# A minibinder against a bacterial SnoaL-like protein

Our target is a SnoaL-like protein from bacteria, possibly a single domain of it. The site spans a helical stretch, several strands and nearby loops, and our 92-residue binder meets it mainly with helices 1 and 4. All the structures and binding effects we discuss are computed, not measured.

The target sequence: MFHSPVVHTPQAGKAVPRGYLPAALAVIINDSFRYQRELYGENDAVPEFQVELDGIAVNGVDMIHWNAEGRITEFKVMLRPLKAVTLIHEKMAAMLQAARR

The starting binder: SKKARKRFAKLAARFLKRMAKGAKGDPSRRDLAPELSRIFRQLKRFPRTSSPSDARALYSELAKVVEKSDDPEDADQYQIILFILLRAAASQ

Folding the sequences together gives this model.
Amino acid sequence: MFHSPVVHTPQAGKAVPRGYLPAALAVIINDSFRYQRELYGENDAVPEFQVELDGIAVNGVDMIHWNAEGRITEFKVMLRPLKAVTLIHEKMAAMLQAARR
Amino acid sequence: SKKARKRFAKLAARFLKRMAKGAKGDPSRRDLAPELSRIFRQLKRFPRTSSPSDARALYSELAKVVEKSDDPEDADQYQIILFILLRAAASQ
């Protein structure tokens, strides 16, 4: 269901760890966050977004698919460029480690 | 943009409405239906100019539903809906 941009293996059919999404919001949402464009299908939404973190431009898309009953069956986040992926990976790791202390 | 913000708030509301409808029709989840319906009504009233406090209030309410849910797939639904909502609220 959820596909992290920094996890190598898709997490289809697995629960999202409890602190993961709040930590992701803390890392990638700030005053510079904006949507750039959106694509919609009958059961798909693909918003593109931009945010600046630590002087690095982060560009990404969410890929959201839902079934005929309206349940979300896929939520995938893809990011570019490599510097942005690396930065977010480091920040997510630090945030989740701090939460365990 | 405000237009993208409103679209994603409406998308989140649509997903939440479907969850509330499903809970109402499923005995194992029926006790969550009133809370989901209340949150849906709050989301429908989400201001044209979103505010962080409004988003945090809705986050807090939906987090209670996530806490009560023992079904990992339902918990994922609620968390993804919340993520979409908070992103829309934070987009300025």

Mutations are always in the binder. Each mutant is built on, and compared with, the best design so far, which we call the reference.

## Across helices 1 and 4

We begin with p.Arg18Leu + p.Arg87Ser. Arg18 rests against the target's Glu69 and Gly70, while Arg87 lies against its Ile29, Phe33 and Phe49 and forms a salt bridge with Asp62. The prediction: a worse binder. No reliable pose emerges to inspect. Serine cannot supply that salt bridge, but we cannot divide the blame between the mutations.

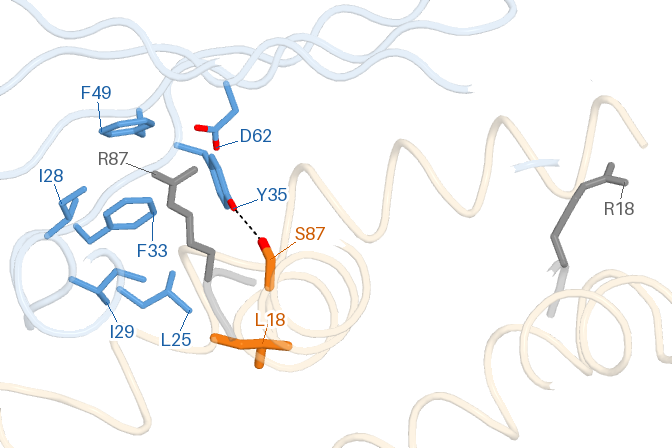
The p.Arg18Leu + p.Arg87Ser mutations with target Ile29, Phe33, Phe49 and Asp62; old side chains are gray, new ones orange and target residues blue. Each close-up shows one of several predicted models, with close polar atoms joined by dashes; only those that persist from model to model count as bonds in the text.

Now take p.Arg87Lys, replacing the same arginine beside the target's Asp62. The binder is predicted to hold the target more firmly, and becomes our reference. Lysine keeps the salt bridge and the nonpolar neighbours, and adds target Leu25 and Tyr35. Its slimmer tip may fit more easily into a charged spot with hydrophobic surroundings.

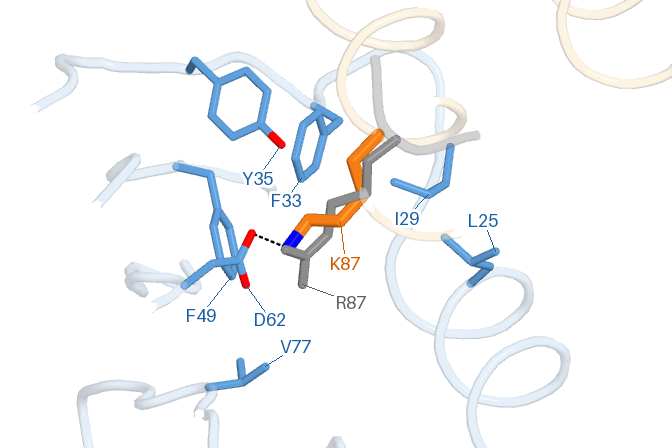
The p.Arg87Lys mutation with target Leu25, Ile29, Phe33, Tyr35, Phe49 and Asp62.

In p.Met19Trp + p.Asp76Leu, both old residues make only glancing contact, Met19 with target Arg71 and Asp76 with target Ala15 and Val16. This mutant is expected to stick worse than the reference. Leu76 settles against target Phe2 and Val16, and Trp19 remains peripheral. The pose shifts and helix 1 loses contacts with target Tyr40, Trp66 and Glu69, which may outweigh the gains.

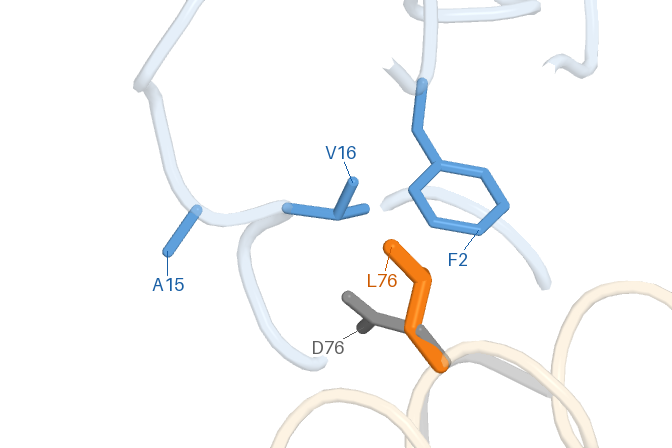
The p.Asp76Leu mutation with target Phe2, Ala15 and Val16.

With p.Leu11Val, we shorten a side chain that leans on the target's Trp66. Relative to the reference, this weakens the predicted association. The pose is too uncertain to read, though valine may cover the indole ring less well.

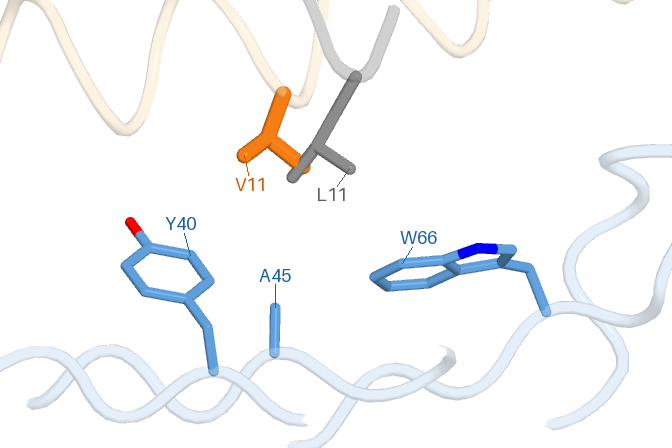
The p.Leu11Val mutation with target Tyr40, Ala45 and Trp66.

Next, p.Ile84Val trims a methyl group from a residue touching target Ile64. The computed result: a worse binder. Valine still meets Ile64 and adds Phe75, but the binder's Lys87 loses target Leu25 and Phe49. Perhaps isoleucine's bulk helps seat that part of helix 4.

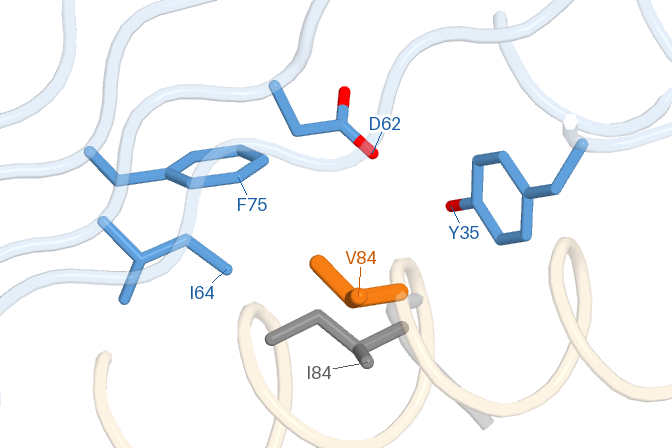
The p.Ile84Val mutation with target Tyr35, Asp62, Ile64 and Phe75.

Consider p.Arg7Val, where the arginine pairs with target Glu38 and lies along Tyr40. In the model, the binder holds the target more firmly, so we carry this mutation forward. Valine keeps the Tyr40 contact without the salt bridge. The binder's Ser1 now hydrogen-bonds to Glu38, its Lys3 reaches Tyr40 and its Phe8 meets target Ala45, although its Phe15 loses Trp66 and Ile72. A compact side chain seems to let helix 1 settle differently.

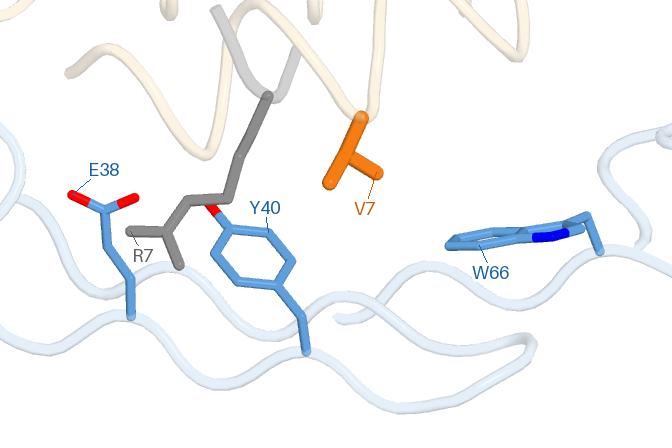
The p.Arg7Val mutation with target Glu38, Tyr40 and Trp66.

## The rim of the interface

Over on helix 3, p.Glu67Asp alters a residue with no lasting target contact. This binder is predicted to stick about as well as the reference, which we keep. Aspartate merely grazes the target's Arg18, so the shorter acid probably changes little.

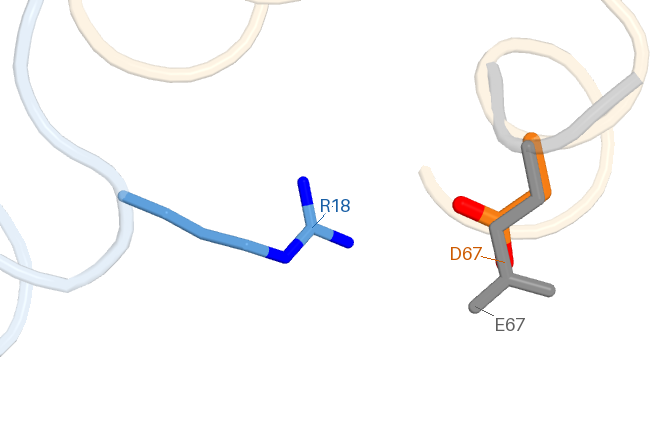
The p.Glu67Asp mutation with target Arg18.

Then comes p.Lys3Arg, at a lysine lying against target Tyr40. It leaves the predicted association essentially unaltered. Arginine meets the same ring, which presumably accepts either long, positive side chain.

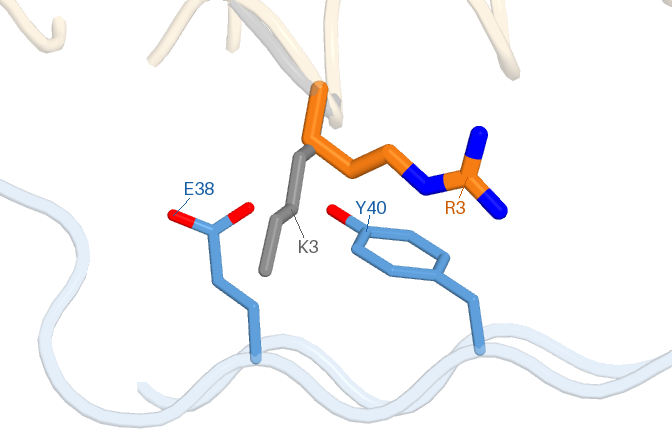
The p.Lys3Arg mutation with target Glu38 and Tyr40.

In p.Leu86Phe, we enlarge a residue touching target Leu25. The prediction: no real change in binding. Phenylalanine touches the same leucine and finds no new partner, so its extra surface appears to go unused.

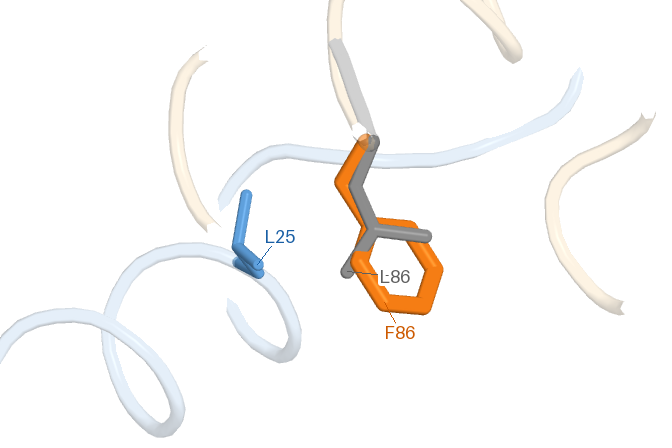
The p.Leu86Phe mutation with target Leu25.

## The target's strands and adjoining surfaces

Now for p.Phe8Leu + p.Leu11Glu. Phe8 sits against target Ala45 and Ile64, and Leu11 against target Trp66 and Gly70. The modelled binder holds the target far less firmly. Both new side chains only skim the surface, and the binder's Arg14 loses its hydrogen bond to the backbone of target Ala68. Removing a ring and placing a charge by this nonpolar patch could each be costly, and this mutant cannot separate them.

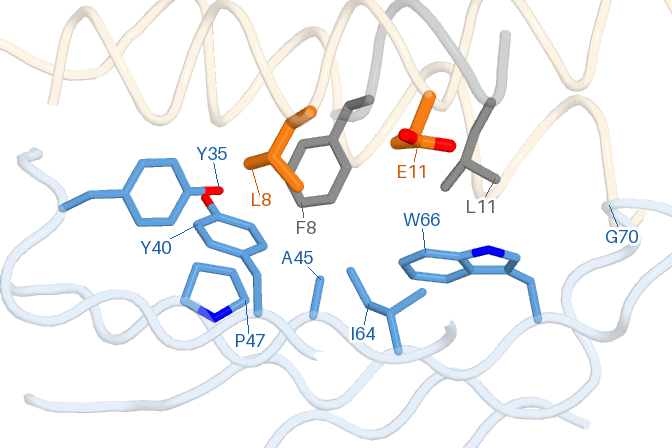
The p.Phe8Leu + p.Leu11Glu mutations with target Tyr35, Tyr40, Ala45, Ile64 and Trp66.

With p.Leu82Gly + p.Ser91Asn, we replace a leucine touching target Leu25 and a serine that contacts target Tyr35 and hydrogen-bonds to its backbone. The mutant is predicted to stick better than the reference, and takes its place. Gly82 hardly reaches Leu25, while Asn91 keeps the serine's interactions. These contacts do not explain the gain, and neither mutation can claim it alone.

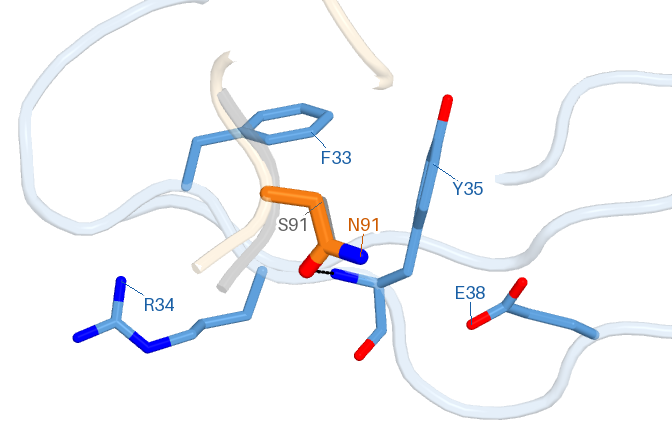
The p.Ser91Asn mutation with target Phe33, Arg34, Tyr35 and Glu38.

## Around the target's Trp66 and Ile72

We turn to p.Leu11Val + p.Ile81Phe. Leu11 contacts target Trp66 and Gly70, while Ile81 just brushes target Ile72. The predicted association stays about the same, and so does our reference. Valine keeps both partners and Phe81 rests properly on Ile72, but the binder's Arg14 and Arg18 lose hydrogen bonds to the target backbone. Gains and losses may cancel.

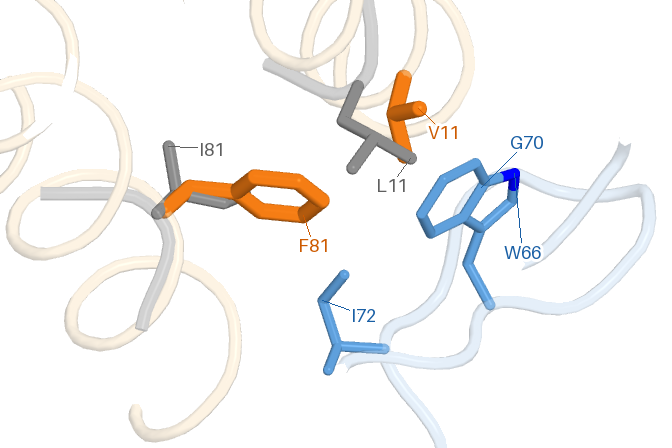
The p.Leu11Val + p.Ile81Phe mutations with target Trp66, Gly70 and Ile72.

What about p.Leu11Val alone, at that same contact with target Trp66 and Gly70? The prediction: a worse binder. Valine keeps Trp66 but trades Gly70 for Ile72, and the bond from binder Arg14 to target Ala68 disappears. Leucine's reach may set the spacing here, and the comparison suggests that Phe81 was compensating in the previous mutant.

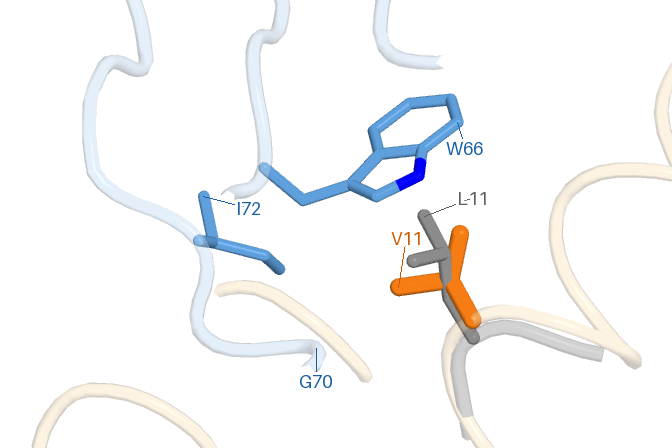
The p.Leu11Val mutation with target Trp66, Gly70 and Ile72.

## Along helix 4

In p.Gln79Met, the outgoing glutamine touches target Val16 and Leu21. The binder is expected to hold the target less firmly. Methionine keeps only Leu21, and the binder's Asp76 loses target Ala15 and Val16, including its backbone hydrogen bond. The polar glutamine may help keep this target loop engaged.

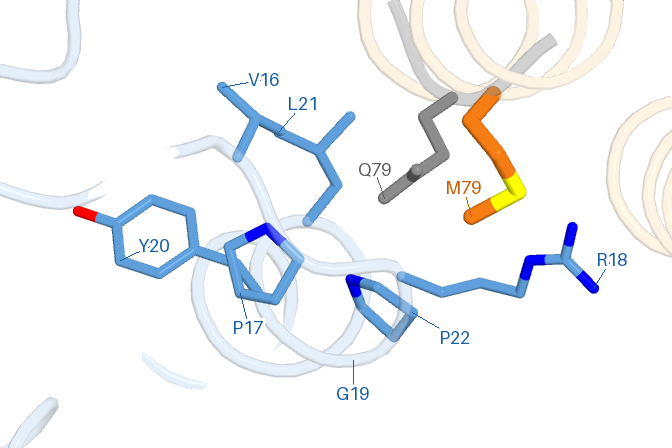
The p.Gln79Met mutation with target Val16, Pro17, Arg18 and Leu21.

With p.Lys87Arg, we revisit the lysine that lies among target Ile28, Ile29, Phe33 and Phe49 and pairs with Asp62. This mutant is predicted to stick worse than the reference. Arginine retains the salt bridge but exchanges Ile28 for Tyr35, and binder Asp76 and Gln79 lose target Val16. Both directions of the swap favor lysine, suggesting that shape matters as well as charge.

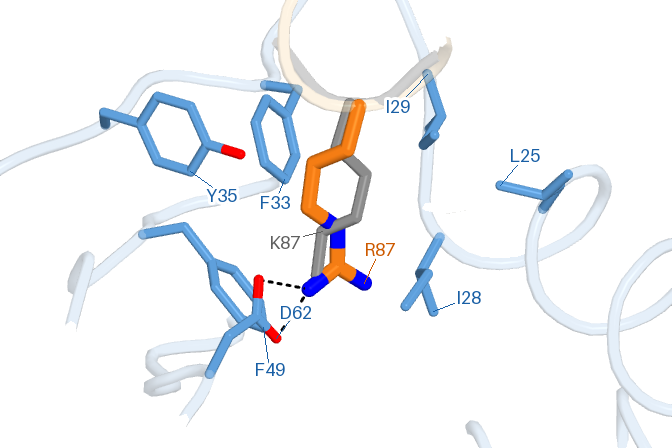
The p.Lys87Arg mutation with target Ile28, Ile29, Phe33, Tyr35, Phe49 and Asp62.

## Helix 1 at the target's Tyr40 and Trp66

Next is p.Lys3Ile, which removes the charge from a residue against target Tyr40. It makes little difference to the predicted association. Isoleucine touches the ring just as lysine and arginine do, so charge seems unnecessary here.

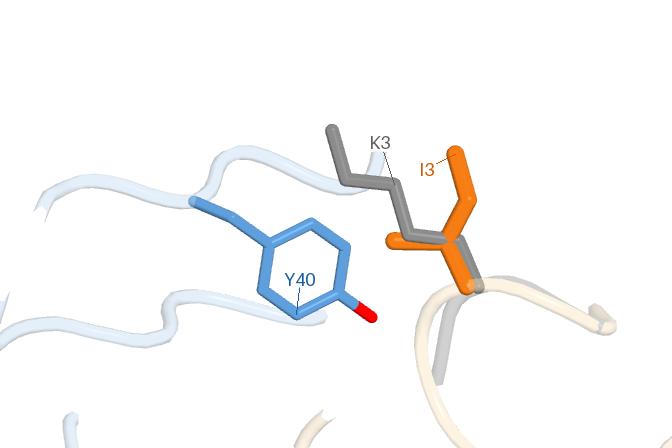
The p.Lys3Ile mutation with target Tyr40.

In p.Lys3Arg + p.Leu11Val, we change the contact with target Tyr40 together with the one at Trp66 and Gly70. The computed result: a worse binder. Arg3 stays on Tyr40, while Val11 again trades Gly70 for Ile72. Since p.Lys3Arg alone is neutral in an earlier reference and p.Leu11Val alone is unfavorable, valine is the likely cause.

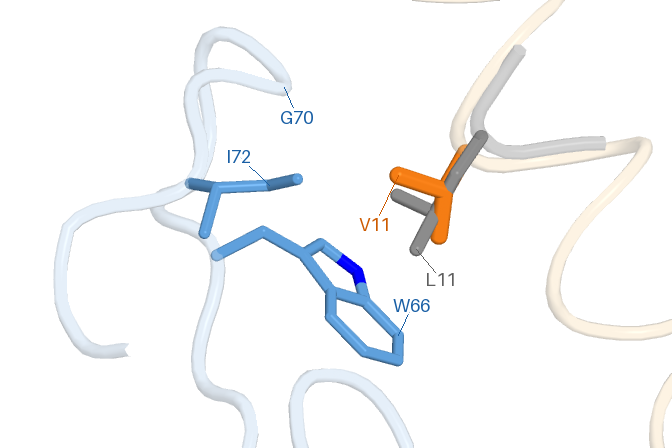
The p.Leu11Val mutation with target Trp66, Gly70 and Ile72.

## What this target wants

The best design carries p.Arg7Val + p.Leu82Gly + p.Arg87Lys + p.Ser91Asn. It is predicted to bind far better than the starting design, with a confidently modelled interface.

Its sequence: SKKARKVFAKLAARFLKRMAKGAKGDPSRRDLAPELSRIFRQLKRFPRTSSPSDARALYSELAKVVEKSDDPEDADQYQIIGFILLKAAANQ

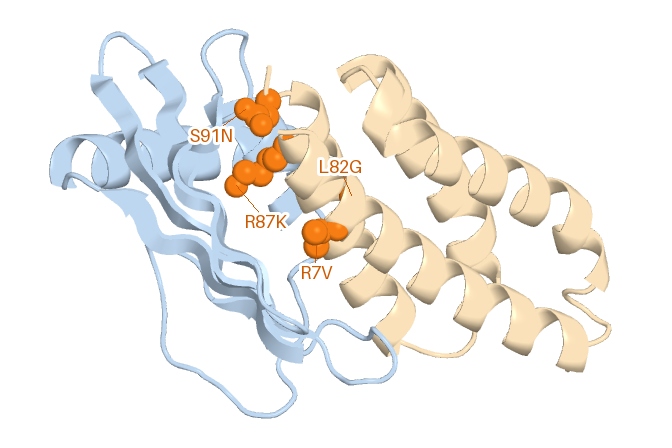
The final complex, with the target pale blue, the binder pale orange and side chains that differ from the start as orange spheres.

On helix 1, the predictions favor compact Val7 against target Tyr40, and Phe8 and Leu11 covering the nonpolar surface around target Ile64 and Trp66. On helix 4, they favor Ile84 near target Phe75, and Lys87 reaching past hydrophobic residues to target Asp62. Binder Ile80 and Phe83, never varied, supply further hydrophobic contact around the target's Phe75.

Polar residues line the edges. Binder Arg14, Arg18, Asp76, Gln77 and Asn91 hydrogen-bond to the target backbone, and Gln79 is preferred to methionine beside target Val16. Gly82 and Asn91 are supported only as a pair, while positions 3, 67 and 86 tolerate the substitutions tried.

The predictions argue against valine at position 84, valine at 11 without compensation, arginine at 7 or 87, and especially leucine at 8 combined with glutamate at 11. Above all, they favor side chains that fit without disturbing the contacts around them.